Tuning a minibinder against a phage tail assembly chaperone

The target, a phage tail assembly chaperone protein from Halodesulfovibrio aestuarii, has this sequence: MSEPTVNEITLIKPITVDGETISTVSMREAIVSDHLEAADMAGPNASNARYEACLLSQLTDIPFGVFVKMPEANYFKLMQEYQDMGKSQSAPMISDAPVSSSANNPDND

The starting design is an 83-residue helical minibinder: SLEEALEFIRRFLEEVEGSPTEEELEEIKEELGEEEFREEAEELVRGVKRHQRKGWSMDNIRNVVNHVLFSLYRAAMRRKRER

Predicted starting complex, target first:
Amino acid sequence: MSEPTVNEITLIKPITVDGETISTVSMREAIVSDHLEAADMAGPNASNARYEACLLSQLTDIPFGVFVKMPEANYFKLMQEYQDMGKSQSAPMISDAPVSSSANNPDND
Amino acid sequence: SLEEALEFIRRFLEEVEGSPTEEELEEIKEELGEEEFREEAEELVRGVKRHQRKGWSMDNIRNVVNHVLFSLYRAAMRRKRER
């Protein structure tokens, strides 16, 4: 039986969730459904950055509306912690994910 | 089955630079165990098929597949290191 890994992360700046001010969030290890939900939420033409924001929102249980409005320093902290969960070291700190080269073909929507 | 799910998933790996290698897939299997890896792989297959039905591009589907597999690989390496 495997237990999911959970990291407690101290935010750079506190946020307000449902009227409560929090300074610490728990980030769990991603499972496949987290990635699929993030992809569905971000949409088929979303940037990698939007996909990653959706994913981090899921892993931390921060509502997406709150997540996207929080200070940028919090986002970068959470992204670094996410990357560190698997690699443990030398993770690129500001590397862009490979940019999808899918030019949008306009199609009927 | 795990083998059927992996066969389906591999179709996307051949088209993406930086995709997990066969050695990395074996590491996932070894560290997560066959049952856990099967459950995760089958969930991914269901998600990919849903995206295909919704008309997602191959590039977008590959991006999701790669993110999922590397996330599983990171989990496997974490478990191996902690052992």

The site is a largely helical surface running from target Val32 through His35, Ala39 and Asp40 to a loop at Gly43 and Pro44, with Asn48, Tyr51 and Tyr82 alongside. The binder meets it with its third and fourth helices and the loop between them. All structures and effects described here are computed, not measured. Each design makes replacements in the binder and is compared with the baseline, the best design so far.

The first design combines R50E, H67N and A75E, and is predicted to weaken binding. In the baseline, binder Arg50 forms a salt bridge with target Asp40, and binder His67 hydrogen bonds to target Asn48 while resting against target Tyr51. Binder Ala75 only grazes target Glu29. The variant has no reliable placement, but both new glutamates would face acidic residues, so repulsion is plausible.

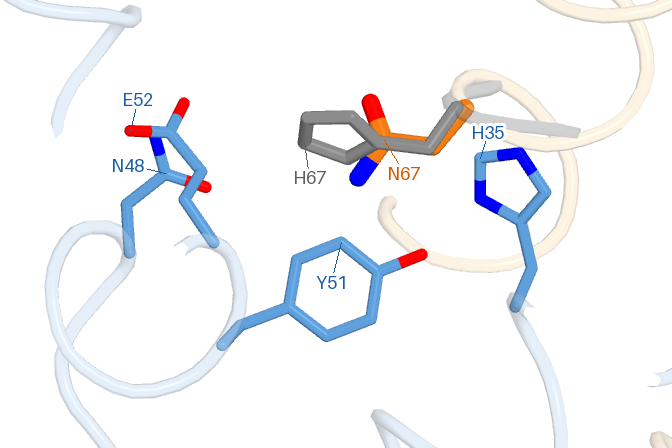
H67N overlaid on the baseline pose near target His35, Asn48, Tyr51 and Glu52, with the old side chain gray, the new one orange and target residues blue. Here and below, any dashes link polar atoms that lie close in one sampled model; the text follows the consensus of the predictions, so the two can differ.

With E40Y, D59H and V68R, computed binding goes down. Binder Glu40 had hydrogen bonded to the backbone of target Val32, binder Val68 had sat against target Val32 and His35, and binder Asp59 had no lasting contact. The new arrangement is uncertain, though a long, charged arginine may fit poorly where a compact valine was.

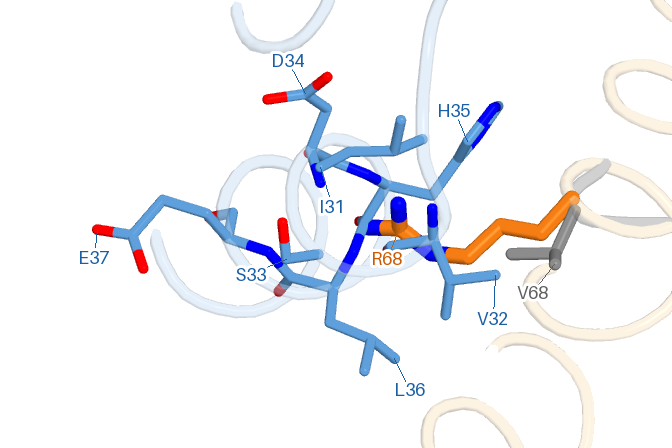
V68R overlaid on the baseline pose near target Val32, His35 and Leu36.

Pairing L44M with L72D is predicted to destabilize the complex. Binder Leu72 leans on target Val32, while binder Leu44 just brushes target Val32 and Leu36. The prediction settles on no clear pose. Aspartate at 72 is a reasonable suspect, since burying a charge against valine is costly.

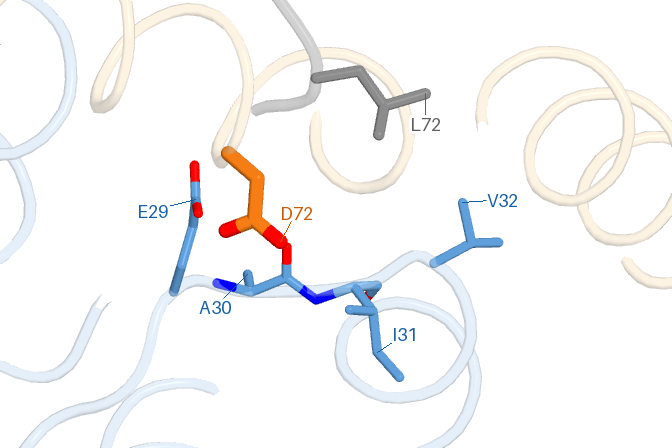
L72D overlaid on the baseline pose near target Glu29, Ala30 and Val32.

N60V and V68Q together are predicted to be deleterious. Valine cannot make the side-chain hydrogen bond that binder Asn60 offers the backbone of target Pro44, and glutamine brings a longer, polar group toward target Val32 and His35. Either could matter, and there is no dependable pose to decide between them.

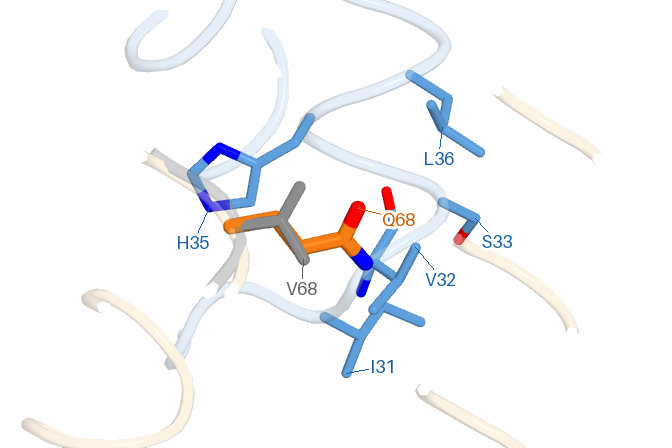
V68Q overlaid on the baseline pose near target Val32, His35 and Leu36.

The combination of H51F and V68A is predicted to strengthen binding greatly. Binder His51 hydrogen bonded to target Asp40, whereas Phe51 lies across target Leu36, Ala39 and Asp40. Binder Ala68 keeps the contact with target His35 but gives up Val32, and binder His67 gains a contact with target Glu52. The ring may cover a nonpolar patch while the smaller alanine lets the helix settle, though their contributions cannot be separated. Both replacements enter the baseline.

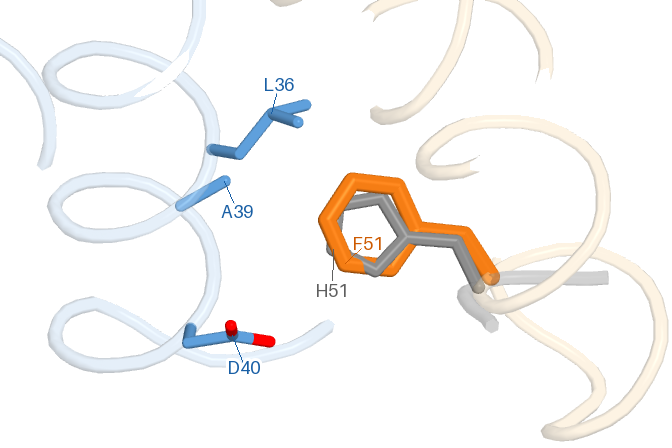
H51F beside target Leu36, Ala39 and Asp40.

Computed binding drops sharply with A68P, S71L and L72A. In the baseline, binder Ala68 touches target His35, binder Ser71 hydrogen bonds to target His35 and Tyr82, and binder Leu72 covers target Val32. The variant cannot be placed with confidence. Proline probably disrupts the fourth helix, leucine lacks serine's hydroxyl, and alanine offers Val32 less surface.

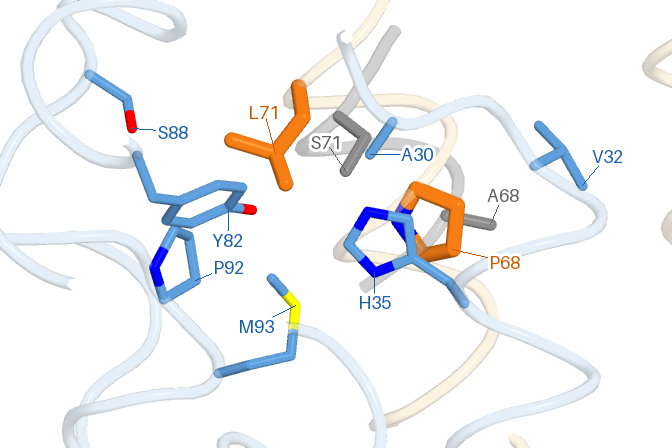
S71L and A68P near target Ala30, Val32, His35 and Tyr82.

E40K alone is predicted to weaken binding. Binder Lys40 loses the glutamate's hydrogen bond to the target Val32 backbone and hardly reaches that residue, and binder Arg78 loses contact with target Thr5. Lysine cannot accept a hydrogen bond as glutamate does, which probably costs something in this pose.

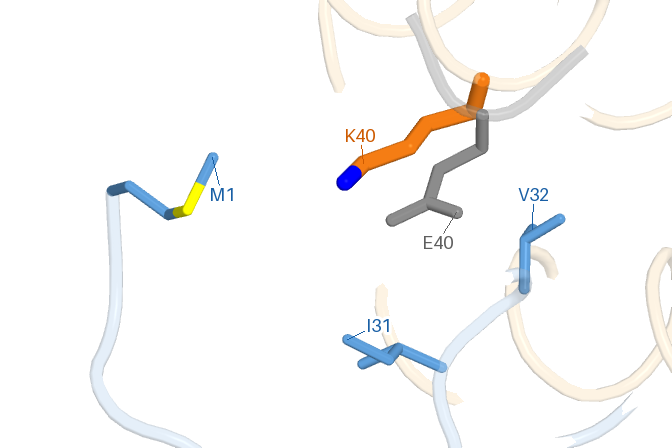
E40K near target Ile31 and Val32.

A design with E40Y, L44F and R81T is predicted to be strongly deleterious. Binder Glu40 and Leu44 both contact target Val32 in the baseline, while binder Arg81 only skims target Met85. No trustworthy pose emerges, but two aromatic rings may be too much bulk around one valine.

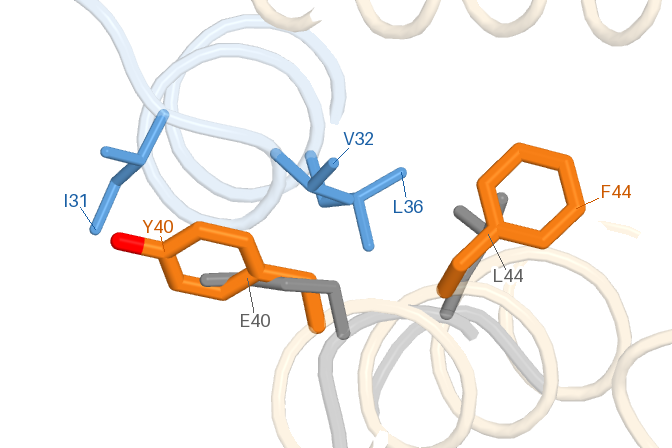
E40Y and L44F near target Ile31, Val32 and Leu36.

W56N, A68L and F70W are together predicted to destabilize the complex severely. Binder Trp56 had covered target Ala39, Gly43 and Pro44, a surface that a small, polar asparagine is unlikely to cover as well. Leucine restores bulk at binder position 68, beside target His35, and binder Phe70 had no consistent contact. With the pose unresolved, these remain only candidate causes.

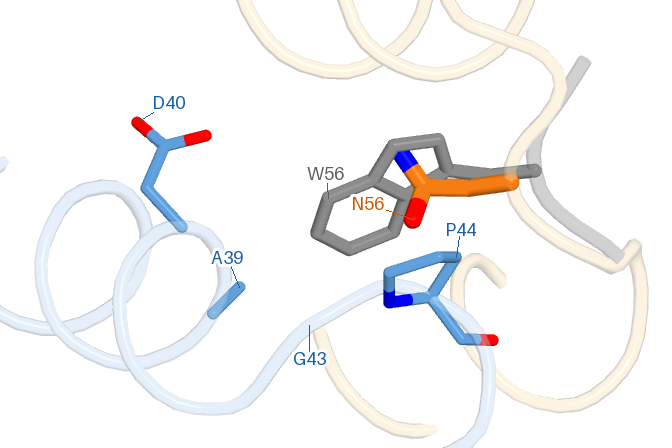
W56N overlaid on the baseline pose near target Ala39, Gly43 and Pro44.

R74K is predicted to be neutral. Arginine and lysine at this binder position both rest against target Gly86, so one long, positive side chain seems to serve as well as the other. The baseline keeps arginine.

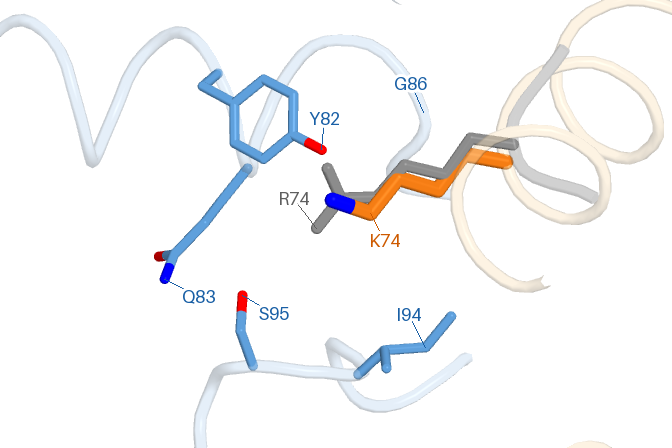
R74K near target Tyr82, Gln83 and Gly86.

Computed binding is essentially unchanged by R38E. Neither side chain keeps a contact with the target, which probably explains why the charge reversal is tolerated. Binder Ala75 picks up a contact with target Glu29, but the baseline stays as it is.

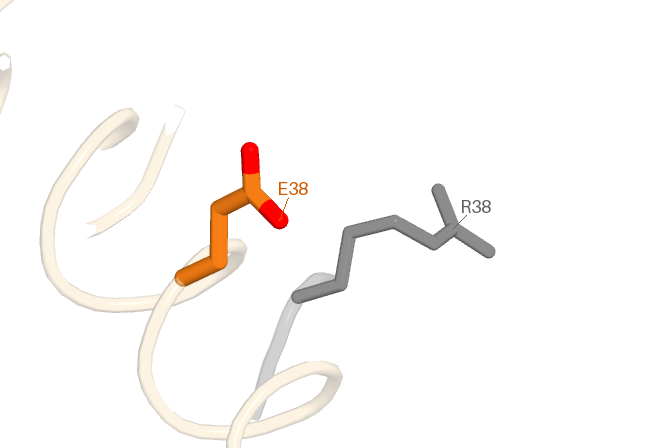
R38E, with no target residue close enough to draw.

Combining R38E, E40K and W56Y is predicted to stabilize the complex. Binder Tyr56 keeps the tryptophan's contacts with target Ala39, Gly43 and Pro44 and adds a hydrogen bond to the Ala39 backbone. Binder Glu38 stays clear of the target, and binder Lys40 again loses the hydrogen bond to target Val32.

The pose also shifts. Binder Lys54 gains a salt bridge with target Asp40, binder Asn60 moves its hydrogen bond from target Pro44 to Asn48, binder His67 gains packing against target His35, and binder Val64 leaves target Ala39. Given how the other two replacements fare alone, W56Y is a tempting explanation, but it is never tested by itself. All three join the baseline.

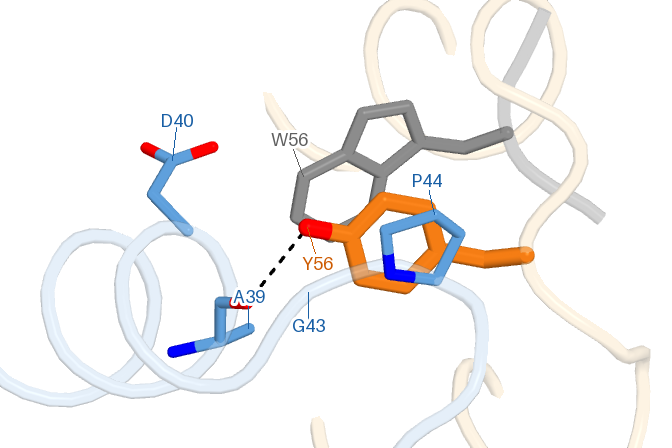
W56Y beside target Ala39, Asp40, Gly43 and Pro44.

F51Y with H67Q is predicted to weaken binding. Binder Tyr51 retains the phenylalanine's packing and adds a hydrogen bond to the backbone of target Leu36. Binder Gln67 keeps hydrogen bonds to target His35 and Tyr82, but loses the histidine's bond to target Glu52 and its packing on target Tyr51, Glu52 and Tyr82. The links from binder Lys54 to target Asp40 and binder Asn60 to target Asn48 also vanish. The losses appear to outweigh the new bond.

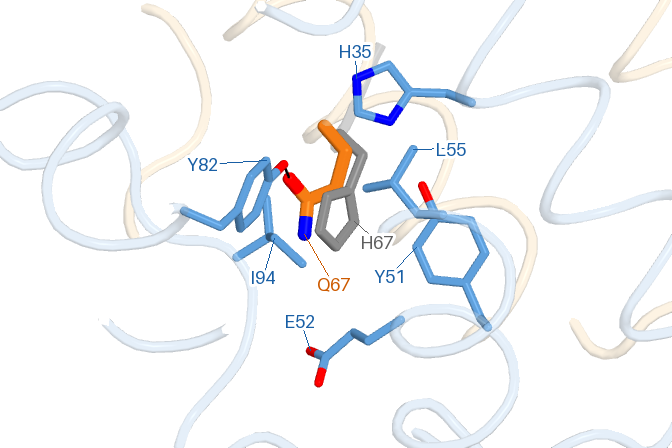
H67Q among target His35, Tyr51, Glu52 and Tyr82.

Computed binding goes up with A5P. This position lies in the binder's first helix, and neither alanine nor proline holds a contact with the target, so the contacts do not explain the gain. Pro5 is carried into the baseline.

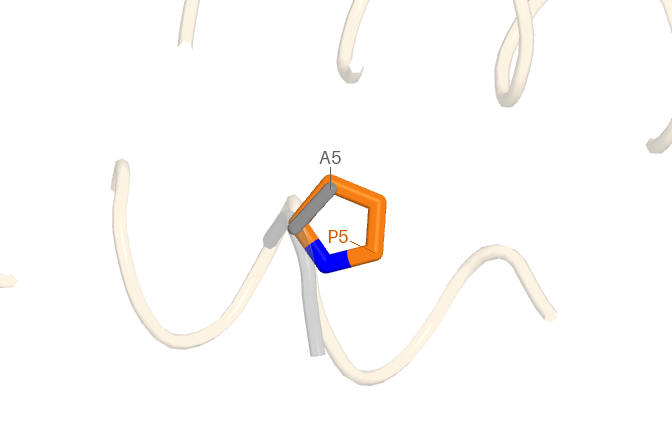
A5P, with no target residue close enough to draw.

K54Q is predicted to leave binding about the same. The salt bridge from binder Lys54 to target Asp40 gives way to glancing contacts with target Asp40 and Pro44. That bridge apparently adds little, perhaps because binder Arg50 can pair with the same aspartate. The baseline retains lysine.

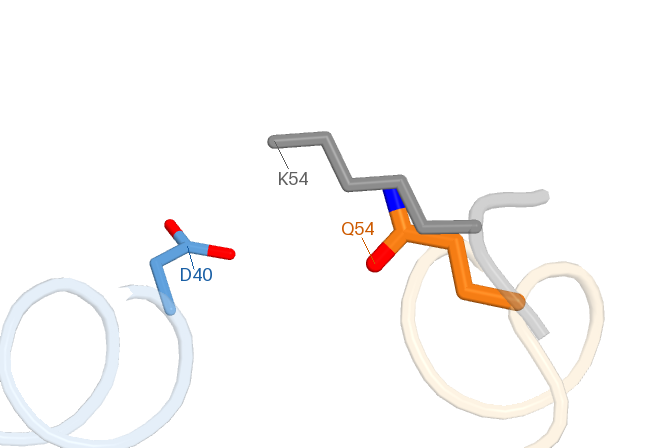
K54Q beside target Asp40.

The predicted effect of E39R is neutral. Like its neighbor at 38, this binder position has no persistent target contact with either charge, and the replacement is not kept.

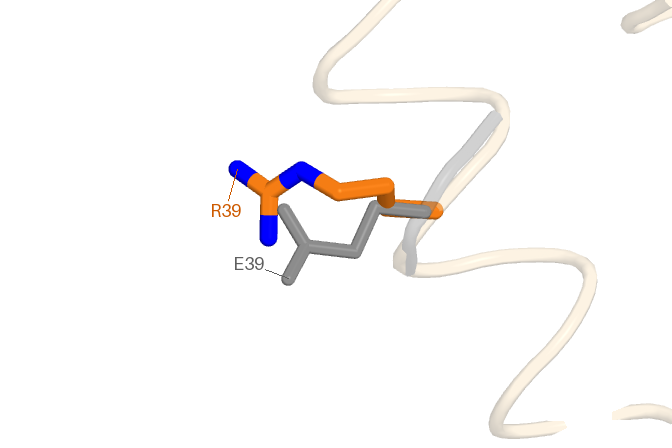
E39R, with no target residue close enough to draw.

E43L and M77K lower computed binding. Binder Glu43 lies against target Val32 and Ser33, and leucine trades Ser33 for Leu36. Binder Lys77 faintly contacts target Lys87 and Ser88, where methionine had no regular partner. Two lysines in proximity could be unfavorable, but the contacts give no clear cause.

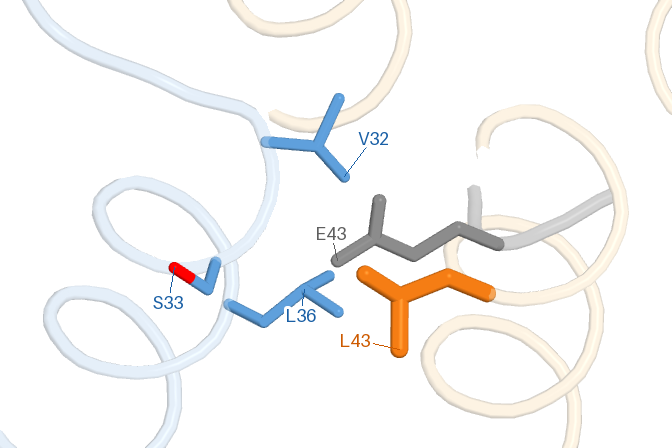
E43L near target Val32, Ser33 and Leu36.

Together, E24V, V64E and M77F are predicted to weaken binding substantially. Binder Glu24 and Met77 have no stable target contacts, while binder Val64 nestles against target His35 and Tyr51. The variant's pose is uncertain, but burying a carboxylate against those rings is a plausible cost.

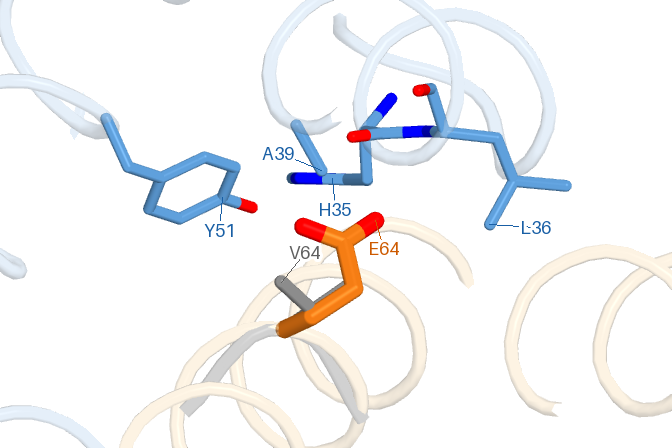
V64E overlaid on the baseline pose near target His35, Leu36, Ala39 and Tyr51.

The best design overall carries A5P, R38E, E40K, H51F, W56Y and V68A. It is predicted to bind far more strongly than the start, and its interface is modelled with confidence.

Its sequence is: SLEEPLEFIRRFLEEVEGSPTEEELEEIKEELGEEEFEEKAEELVRGVKRFQRKGYSMDNIRNVVNHALFSLYRAAMRRKRER

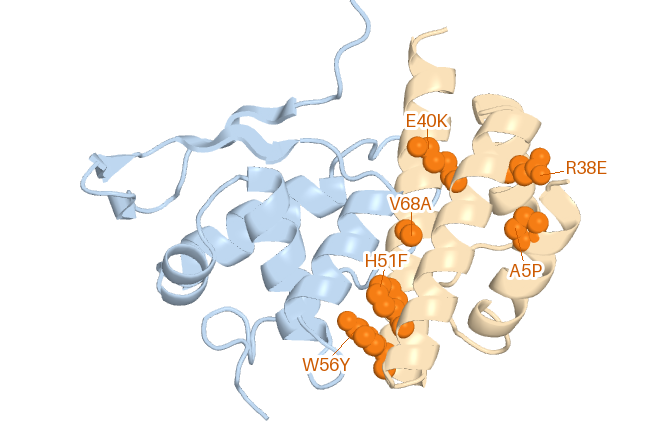
The final complex, with the target pale blue, the binder pale orange and side chains that differ from the start as orange spheres.

The predictions favor aromatic cover for the target's surface from Leu36 to Pro44. Phenylalanine at binder position 51 spans target Leu36, Ala39 and Asp40, and tyrosine at 56 both covers the Gly43 and Pro44 loop and bonds to the Ala39 backbone. Around target His35, they favor compact binder residues: valine at 64, alanine at 68 and a hydrogen-bonding serine at 71. Binder His67 ties together target His35, Tyr51, Glu52 and Tyr82, while binder Leu44 and Leu72 shield target Val32.

Polar contacts complete the modelled interface. Binder Arg50 pairs with target Asp40, binder Asn60 and Asn63 bond to target Asn48, and binder Arg78 reaches target Thr5 and Glu29. There is some freedom at binder positions 38, 39, 54 and 74.

The predictions disfavor designs with acidic residues at binder positions 50, 64 or 72, larger side chains or proline at 68, aromatic rings at 40 and 44, a small polar residue at 56, or an amide in place of His67. These warnings all come from combined replacements, so each is an inference about its position.